# Reading side-chain edits in a minibinder against a DUF4431 protein

The target was a DUF4431 domain-containing protein from Chromobacteriaceae.

Target sequence: MSVTSAMAFDVQYGKMTGLVGTLVDQKGMDCCTNGKEKMITFPALKLDMPINVSPANNQDPDMDEMPEQGIKLMQLVLKDRDQWQAFKRWKGKRARVQCALFHATTGHHLTPVLCDVSDIRAP

Starting binder sequence: MKVEVYAKGKELTIIVETSKGRVTFRSRRKKPVDRKSFKKLVKYEVLYVFSYLEGEGILDPEVKALLEELLQ

Computed backbone of the complex, before any changes:
């Protein structure tokens, strides 16, 4: 007997969410730094399990928070040296990342949903 | 050293003058940047700028402090 199971977590933009996956480098076209488009390598989380992301009840009217389904990959925003060092230490390995999720709004955002990182730890 | 932020139409620009040179971050949105959304949108761009400068190893402490003020 064959059983197919598809699971996804329902999560909300702006809510602190712990997510598990593999930290990886990804390539994408950035626009624009110093007036140029360029292929960059960006830090990302490849999720163990897809997520469905939607606005919270108090939708942020200043953001274009489109619902997104089946998200498996998220660009990470790493805000200091400690977070960057943690990313580099965990790259290629499974980790738990504490994220405040937000939707792409610019050419610097290379995945539909991004993770504003607060912590990276063991899964 | 300084950080400047400009909005014109749908485009938000952040210019960072560091000890190592000037870096210009330009981003385009779906909607015009208006007075109501300005502070929030700057916050998200500053987070990107933080991530970029740290990743490149060019985030001076003075620039970091200026960027942190924009996040308040």
């Amino acid at each position: 007997m064959s059983v197919t199971s598809a699971m996804a977590f329902d999560v909300q933009y702006g809510k602190m969410t712990g997510l598990v996956g593999t930290l990886v480098d990804q390539k994408g076209m950035d626009c624009c730094t110093n007036g140029k488009e360029k292929m960059i390598t960006f830090p990302a989380l490849k999720l163990d399990m897809p997520i469905n992301v939607s606005p919270a009840n108090n939708q942020d009217p200043d953001m274009d928070e489109m619902p997104e389904q089946g998200i498996k990959l998220m660009q990470l925003v790493l805000k200091d040296r400690d977070q960057w060092q943690a990313f580099k230490r965990w790259k290629g390995k499974r980790a738990r990342v504490q994220c405040a999720l937000f939707h792409a709004t610019t050419g610097h955002h290379l995945t539909p949903v991004l993770c504003d990182v607060s912590d990276i730890r063991a899964p | 050293m300084k950080v400047e932020v400009y909005a014109k139409g749908k485009e938000l620009t952040i210019i960072v003058e560091t000890s190592k040179g000037r870096v210009t971050f330009r981003s385009r949105r779906k909607k015009p940047v208006d007075r109501k959304s300005f502070k929030k949108l700057v916050k998200y761009e500053v987070l990107y700028v933080f991530s970029y400068l740290e990743g490149e190893g060019i985030l001076d402490p003075e620039v970091k402090a200026l960027l942190e003020e924009l996040l308040q």

All structures and binding outcomes here were computed, not measured.

## 1. F25M and K64D

The starting design was the first template, meaning the best design so far. It had no reliably modelled pose, so the contacts of its Phe25 (strand 3) and Lys64 (helix 2) were unknown. Following F25M and K64D, the binder was predicted to bind more weakly. The mutant's pose was also uncertain, leaving the decline unexplained.

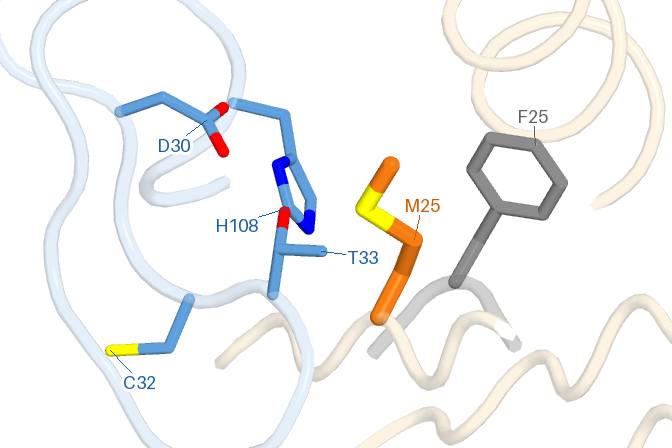
F25M with target Asp30, Cys32, Thr33 and His108; the old side chain is gray, the new one orange and target residues blue. Only one of the repeated predictions is pictured each time, with dashes for its possible hydrogen bonds; the discussion ignores those that don't recur across predictions.

## 2. L47K and S51F

These edits replaced Leu47 and Ser51 in binder helix 1, neither with known contacts. The mutant was predicted to bind more loosely than the template. It added a charge and a bulky ring, but with no dependable pose neither could be blamed.

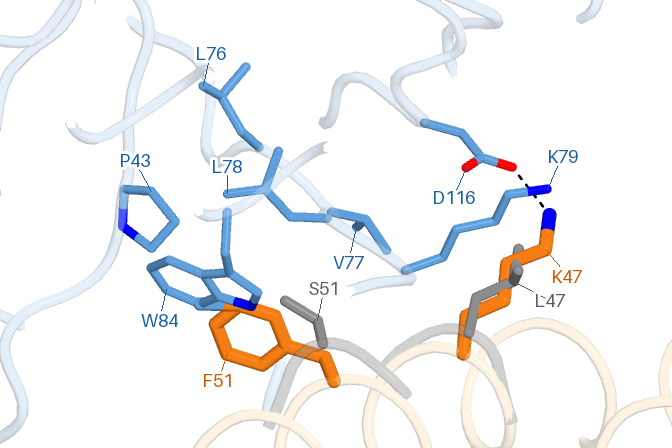
L47K and S51F with target Val77, Leu78, Lys79, Trp84 and Asp116.

## 3. K30N and Y44L

The binder lost a loop charge at Lys30 and a helix 1 ring at Tyr44, whose partners were unknown. The predicted consequence was preserved binding. Placement on the target remained unclear, and the template was kept.

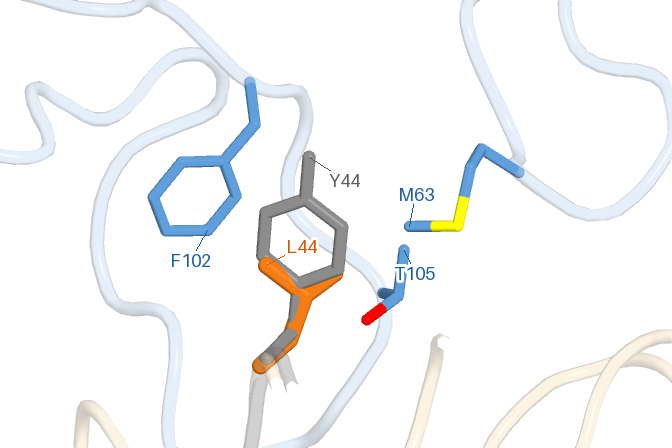
Y44L with target Met63, Phe102 and Thr105.

## 4. R26S and L47I

Binder Arg26 in strand 3 was shortened and Leu47 was exchanged for its isomer, again with no contacts to go on. For this binder, the pair was predicted to be neutral. No trustworthy pose emerged, and neither edit was retained.

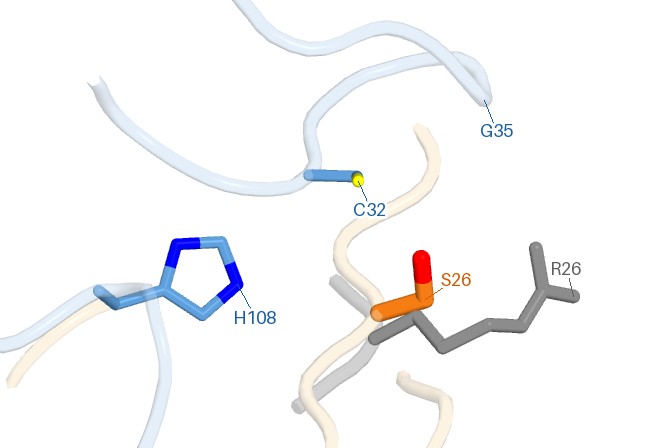
R26S with target Cys32, Gly35 and His108.

## 5. K30S and G55P

The still unplaced binder was edited at loop Lys30 and helix 1 Gly55. This mutant was predicted to bind worse. Proline can strain a helix, but paired edits and an unresolved pose left that a conjecture.

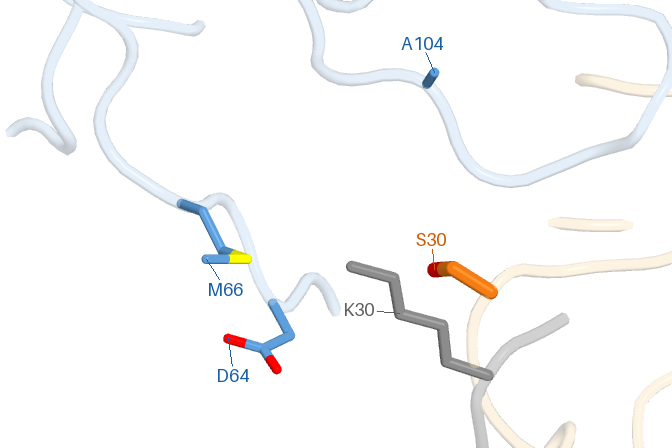
K30S with target Asp64, Met66 and Ala104.

## 6. Y48F

This edit removed the hydroxyl from Tyr48 in binder helix 1, which had no known partner. In the mutant, modelled binding was about as strong as in the template, which stayed. With both poses uncertain, this said little about the hydroxyl's role.

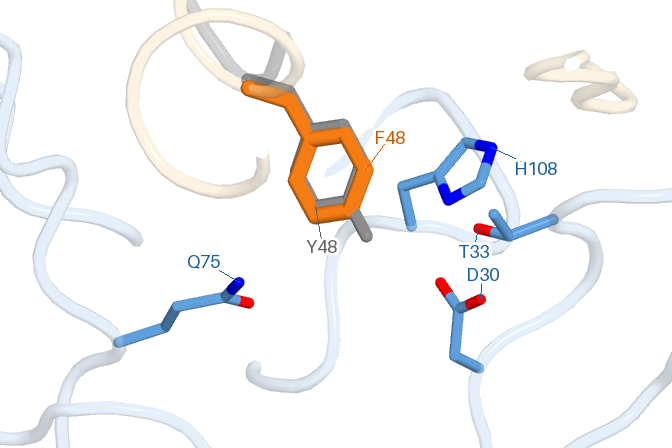
Y48F with target Asp30, Thr33, Gln75 and His108.

## 7. D34S and F50L

Binder Asp34 lay in a loop and Phe50 in helix 1, their contacts undetermined. Following D34S and F50L, the binder was predicted to bind far more strongly, and the mutant became the template.

A credible pose now appeared. Ser34 hydrogen-bonded to target Asp62, while Leu50 grazed target Leu78 and Lys79. Serine may have removed repulsion between two carboxylates, and leucine may have eased crowding, but neither edit was tested alone.

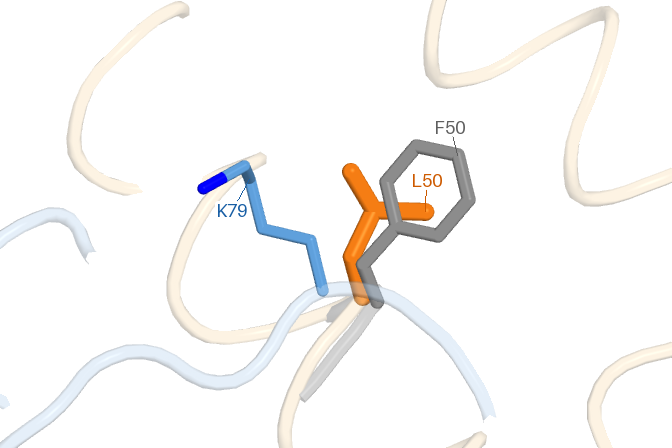
F50L with target Lys79.

## 8. G55V

Binder Gly55 lightly touched target Trp84. With valine there, predicted binding was far looser than the template's. The pose became unreliable, suggesting that a branched side chain did not fit so close to the indole ring.

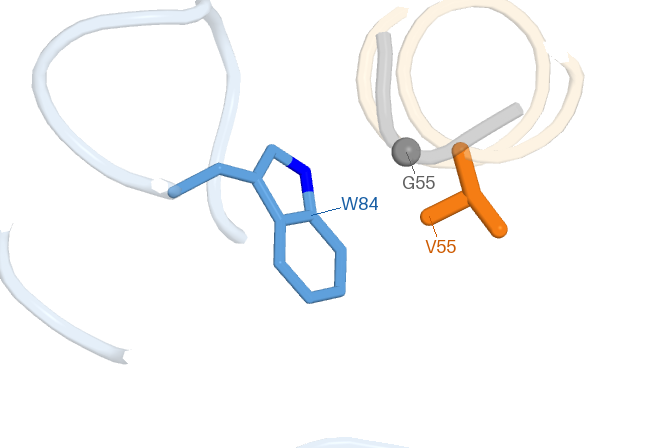
G55V with target Trp84.

## 9. K31I and E54D

In a binder loop, Lys31 hydrogen-bonded to the backbone of target Pro61. Glu54 in helix 1 lay against target Asp80, Arg81 and Trp84, forming a salt bridge with Arg81. The predicted consequence of editing both was greatly weakened binding.

Ile31 met target Met63, while binder Lys40, Leu41 and Tyr44 lost their packing on it. The shorter Asp54 scarcely reached target Arg81. Lost polar bonds, displaced packing or both may have been responsible.

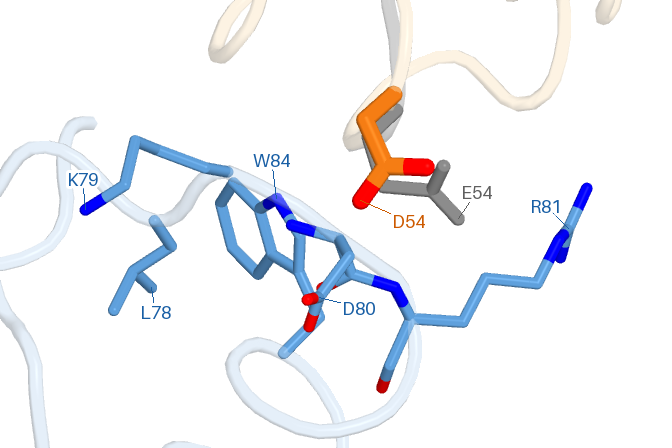
E54D with target Asp80, Arg81 and Trp84.

## 10. R28E and S51Y

Binder Arg28 in strand 3 brushed target Thr105, Thr106 and Gly107. Ser51 nestled against target Val77 and Leu78, hydrogen-bonding to the Leu78 backbone and, through its own backbone, to target Trp84. For this binder, the edits were predicted to hinder binding severely. No reliable pose remained. Tyrosine plausibly overfilled serine's niche, though the charge reversal could also have contributed.

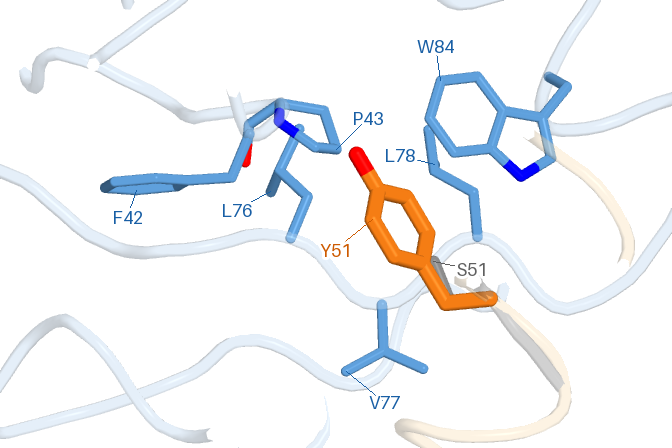
S51Y laid onto the earlier design's pose, with target Leu76, Val77, Leu78 and Trp84.

## 11. Y44L

Binder Tyr44 rested on target Met63 and Phe102, and its backbone hydrogen-bonded to target His109. The Y44L mutant was predicted to bind about as well, leaving the template unchanged.

Leu44 kept both packing partners without the hydrogen bond, suggesting that hydrophobic bulk was enough. Elsewhere, binder Lys40 switched its salt bridge from target Glu65 to Asp60, and binder Phe25 lost its packing on target His108.

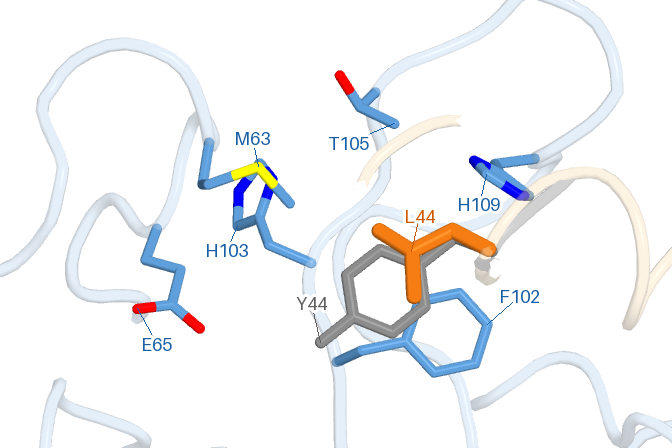
Y44L with target Met63, Phe102 and His109.

## 12. R26F

Binder Arg26 used its backbone to hydrogen-bond with target His108 and the backbone of target Cys32. In the R26F mutant, predicted binding was stronger than in the template, so the edit was carried forward.

Phe26 kept both bonds, and binder Lys31 gained packing against target Asp64. Phenylalanine may have steadied the strand, but its own contacts did not explain the gain.

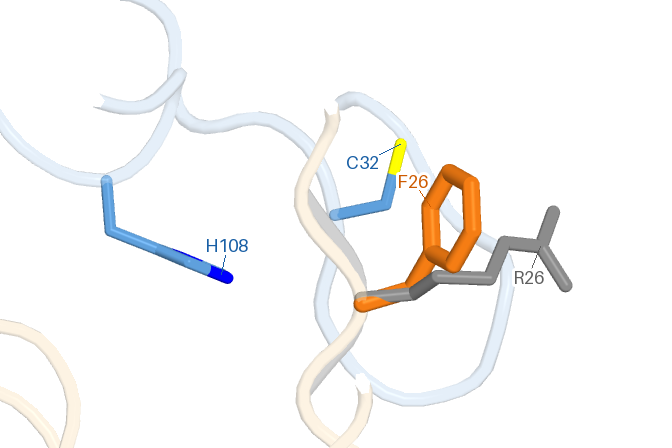
R26F with target Cys32 and His108.

## 13. G55P

Binder Gly55 still only skimmed target Trp84. Following G55P, the binder was predicted to bind more weakly. Pro55 did pack against the tryptophan, but proline lacks the amide hydrogen used in helical bonding, and distortion or crowding may have outweighed the added contact.

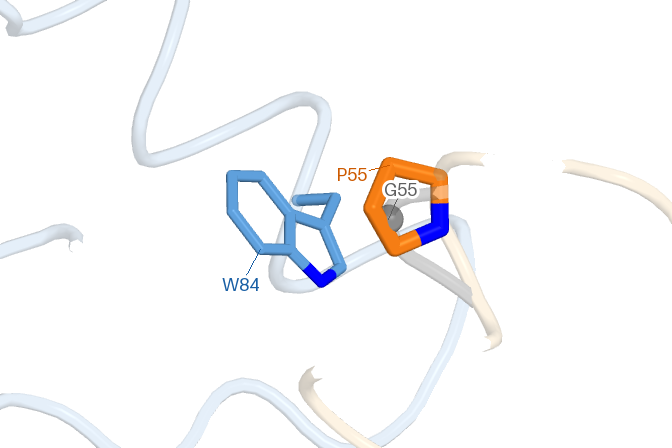
G55P with target Trp84.

## 14. Y44L and S51I

Binder Tyr44 covered target Met63 and Phe102, while Ser51 sat against target Val77 and Leu78 with both hydrogen bonds intact. The double mutant was expected to bind far more loosely than the template, and it could not be placed reliably.

Because Y44L alone had been neutral on the previous template, S51I was the likelier cause. Isoleucine is bulkier than serine and offers no hydroxyl to the target backbone.

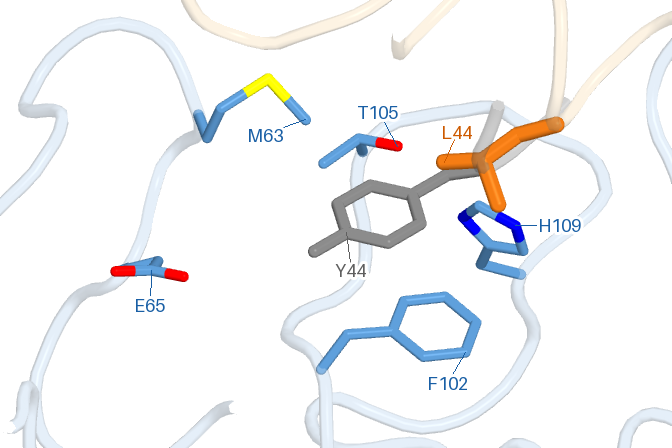
Y44L with target Met63, Phe102 and Thr105.

## 15. T24E and E45L

Binder Thr24 in strand 3 hydrogen-bonded through its backbone to target Asn34, and Glu45 in helix 1 hydrogen-bonded to target Thr106 and His108. The predicted consequence of the edits was greatly strengthened binding, and both entered the template.

Glu24 preserved the backbone bonds and Leu45 packed against target His108, while binder Tyr52 lost its packing on target Thr33. Burying leucine may have cost less than stripping water from a carboxylate, although the two edits' shares were not separated.

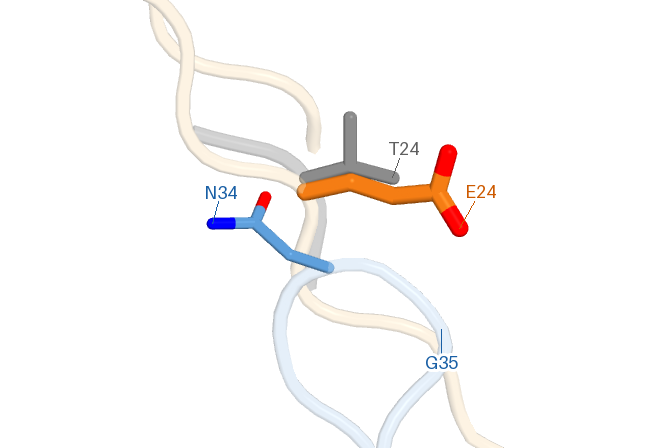
T24E with target Asn34 and Gly35.

## 16. E24D and L41I

Binder Glu24 held target Asn34 through backbone bonds, and Leu41 in helix 1 contacted target Met63 and Thr105. For this binder, the edits were predicted to be neutral, so the template stood.

Asp24 added a hydrogen bond to the target Asn34 backbone, while Ile41 kept only Met63. Binder Ser27, Arg29 and Leu45 gained contacts along the target's Thr105 to Gly107 loop, but binder Tyr48 lost its hydrogen bond to target Asp30. Gains and losses apparently cancelled.

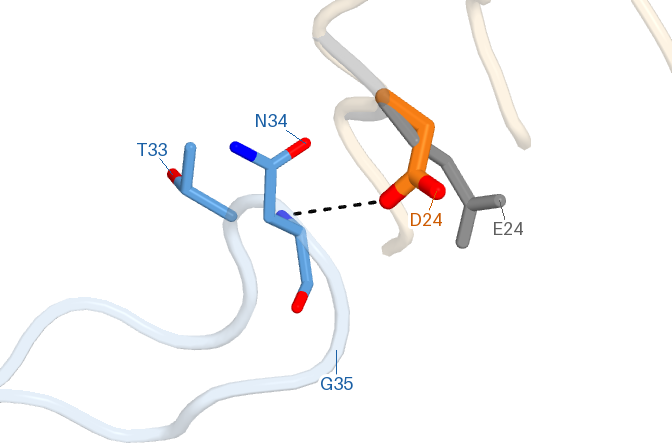
E24D with target Thr33, Asn34 and Gly35.

## 17. F26K and Y44K

Binder Phe26 made backbone bonds to target Cys32 and His108, and Tyr44 lay on target Met63 and Phe102. The double lysine mutant was predicted to bind worse.

Those contacts survived, and Lys44 added packing on target Thr105 and hydrogen bonds to the target Met63 and His103 backbones. Contacts alone therefore did not explain the decline. Burying a charge may have been costly, as may losing the earlier benefit of Phe26.

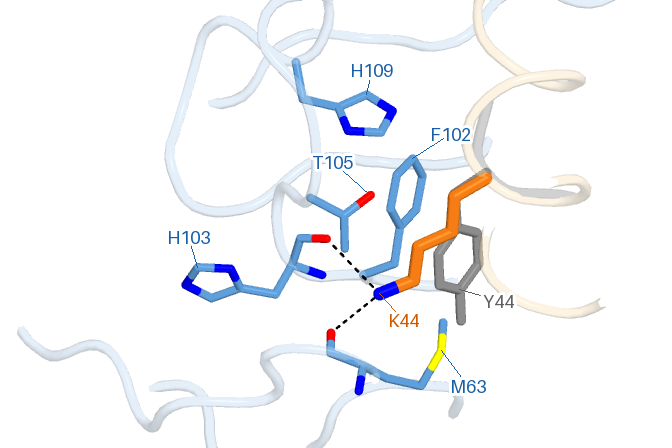
Y44K with target Met63, Phe102, His103 and Thr105.

## What this target wants from a binder

The best design was mutant 15, carrying T24E, R26F, D34S, E45L and F50L. It had a confidently modelled interface and was predicted to bind far better than the start.

Final binder sequence: MKVEVYAKGKELTIIVETSKGRVEFFSRRKKPVSRKSFKKLVKYLVLYVLSYLEGEGILDPEVKALLEELLQ

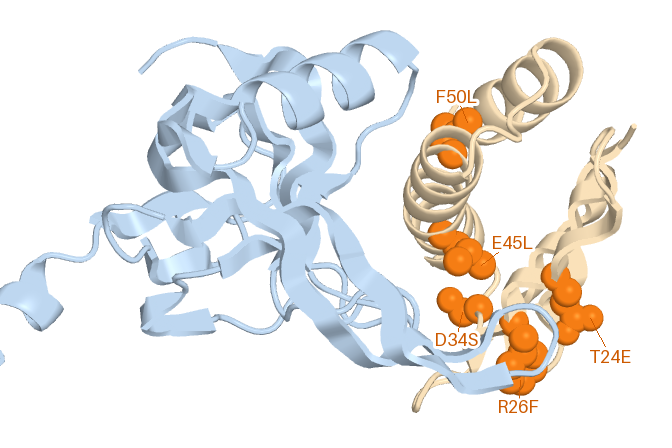
The final complex, with the target pale blue, the binder pale orange and side chains that differ from the start as orange spheres.

The predictions favored a binder whose strand 3 paired its backbone with target Cys32 and Asn34. Either acidic residue served at position 24, and phenylalanine outperformed arginine at 26.

Helix 1 supplied most of the packing. The favored design placed hydrophobic side chains at 41 and 44 on target Met63, leucine at 45 on target His108, and leucines at 47 and 50 by target Lys79. Small residues, Ser51 and Gly55, suited the space near target Trp84, with binder Glu54 reaching target Arg81. In the binder loop, Arg29, Lys31 and Ser34 complemented the target's acidic Asp62 and Asp64.

The predictions argued against valine or proline at 55 and probably against bulk at 51. Lysine at 44, isoleucine at 31 and aspartate at 54 were also suspect, though each appeared only beside another edit.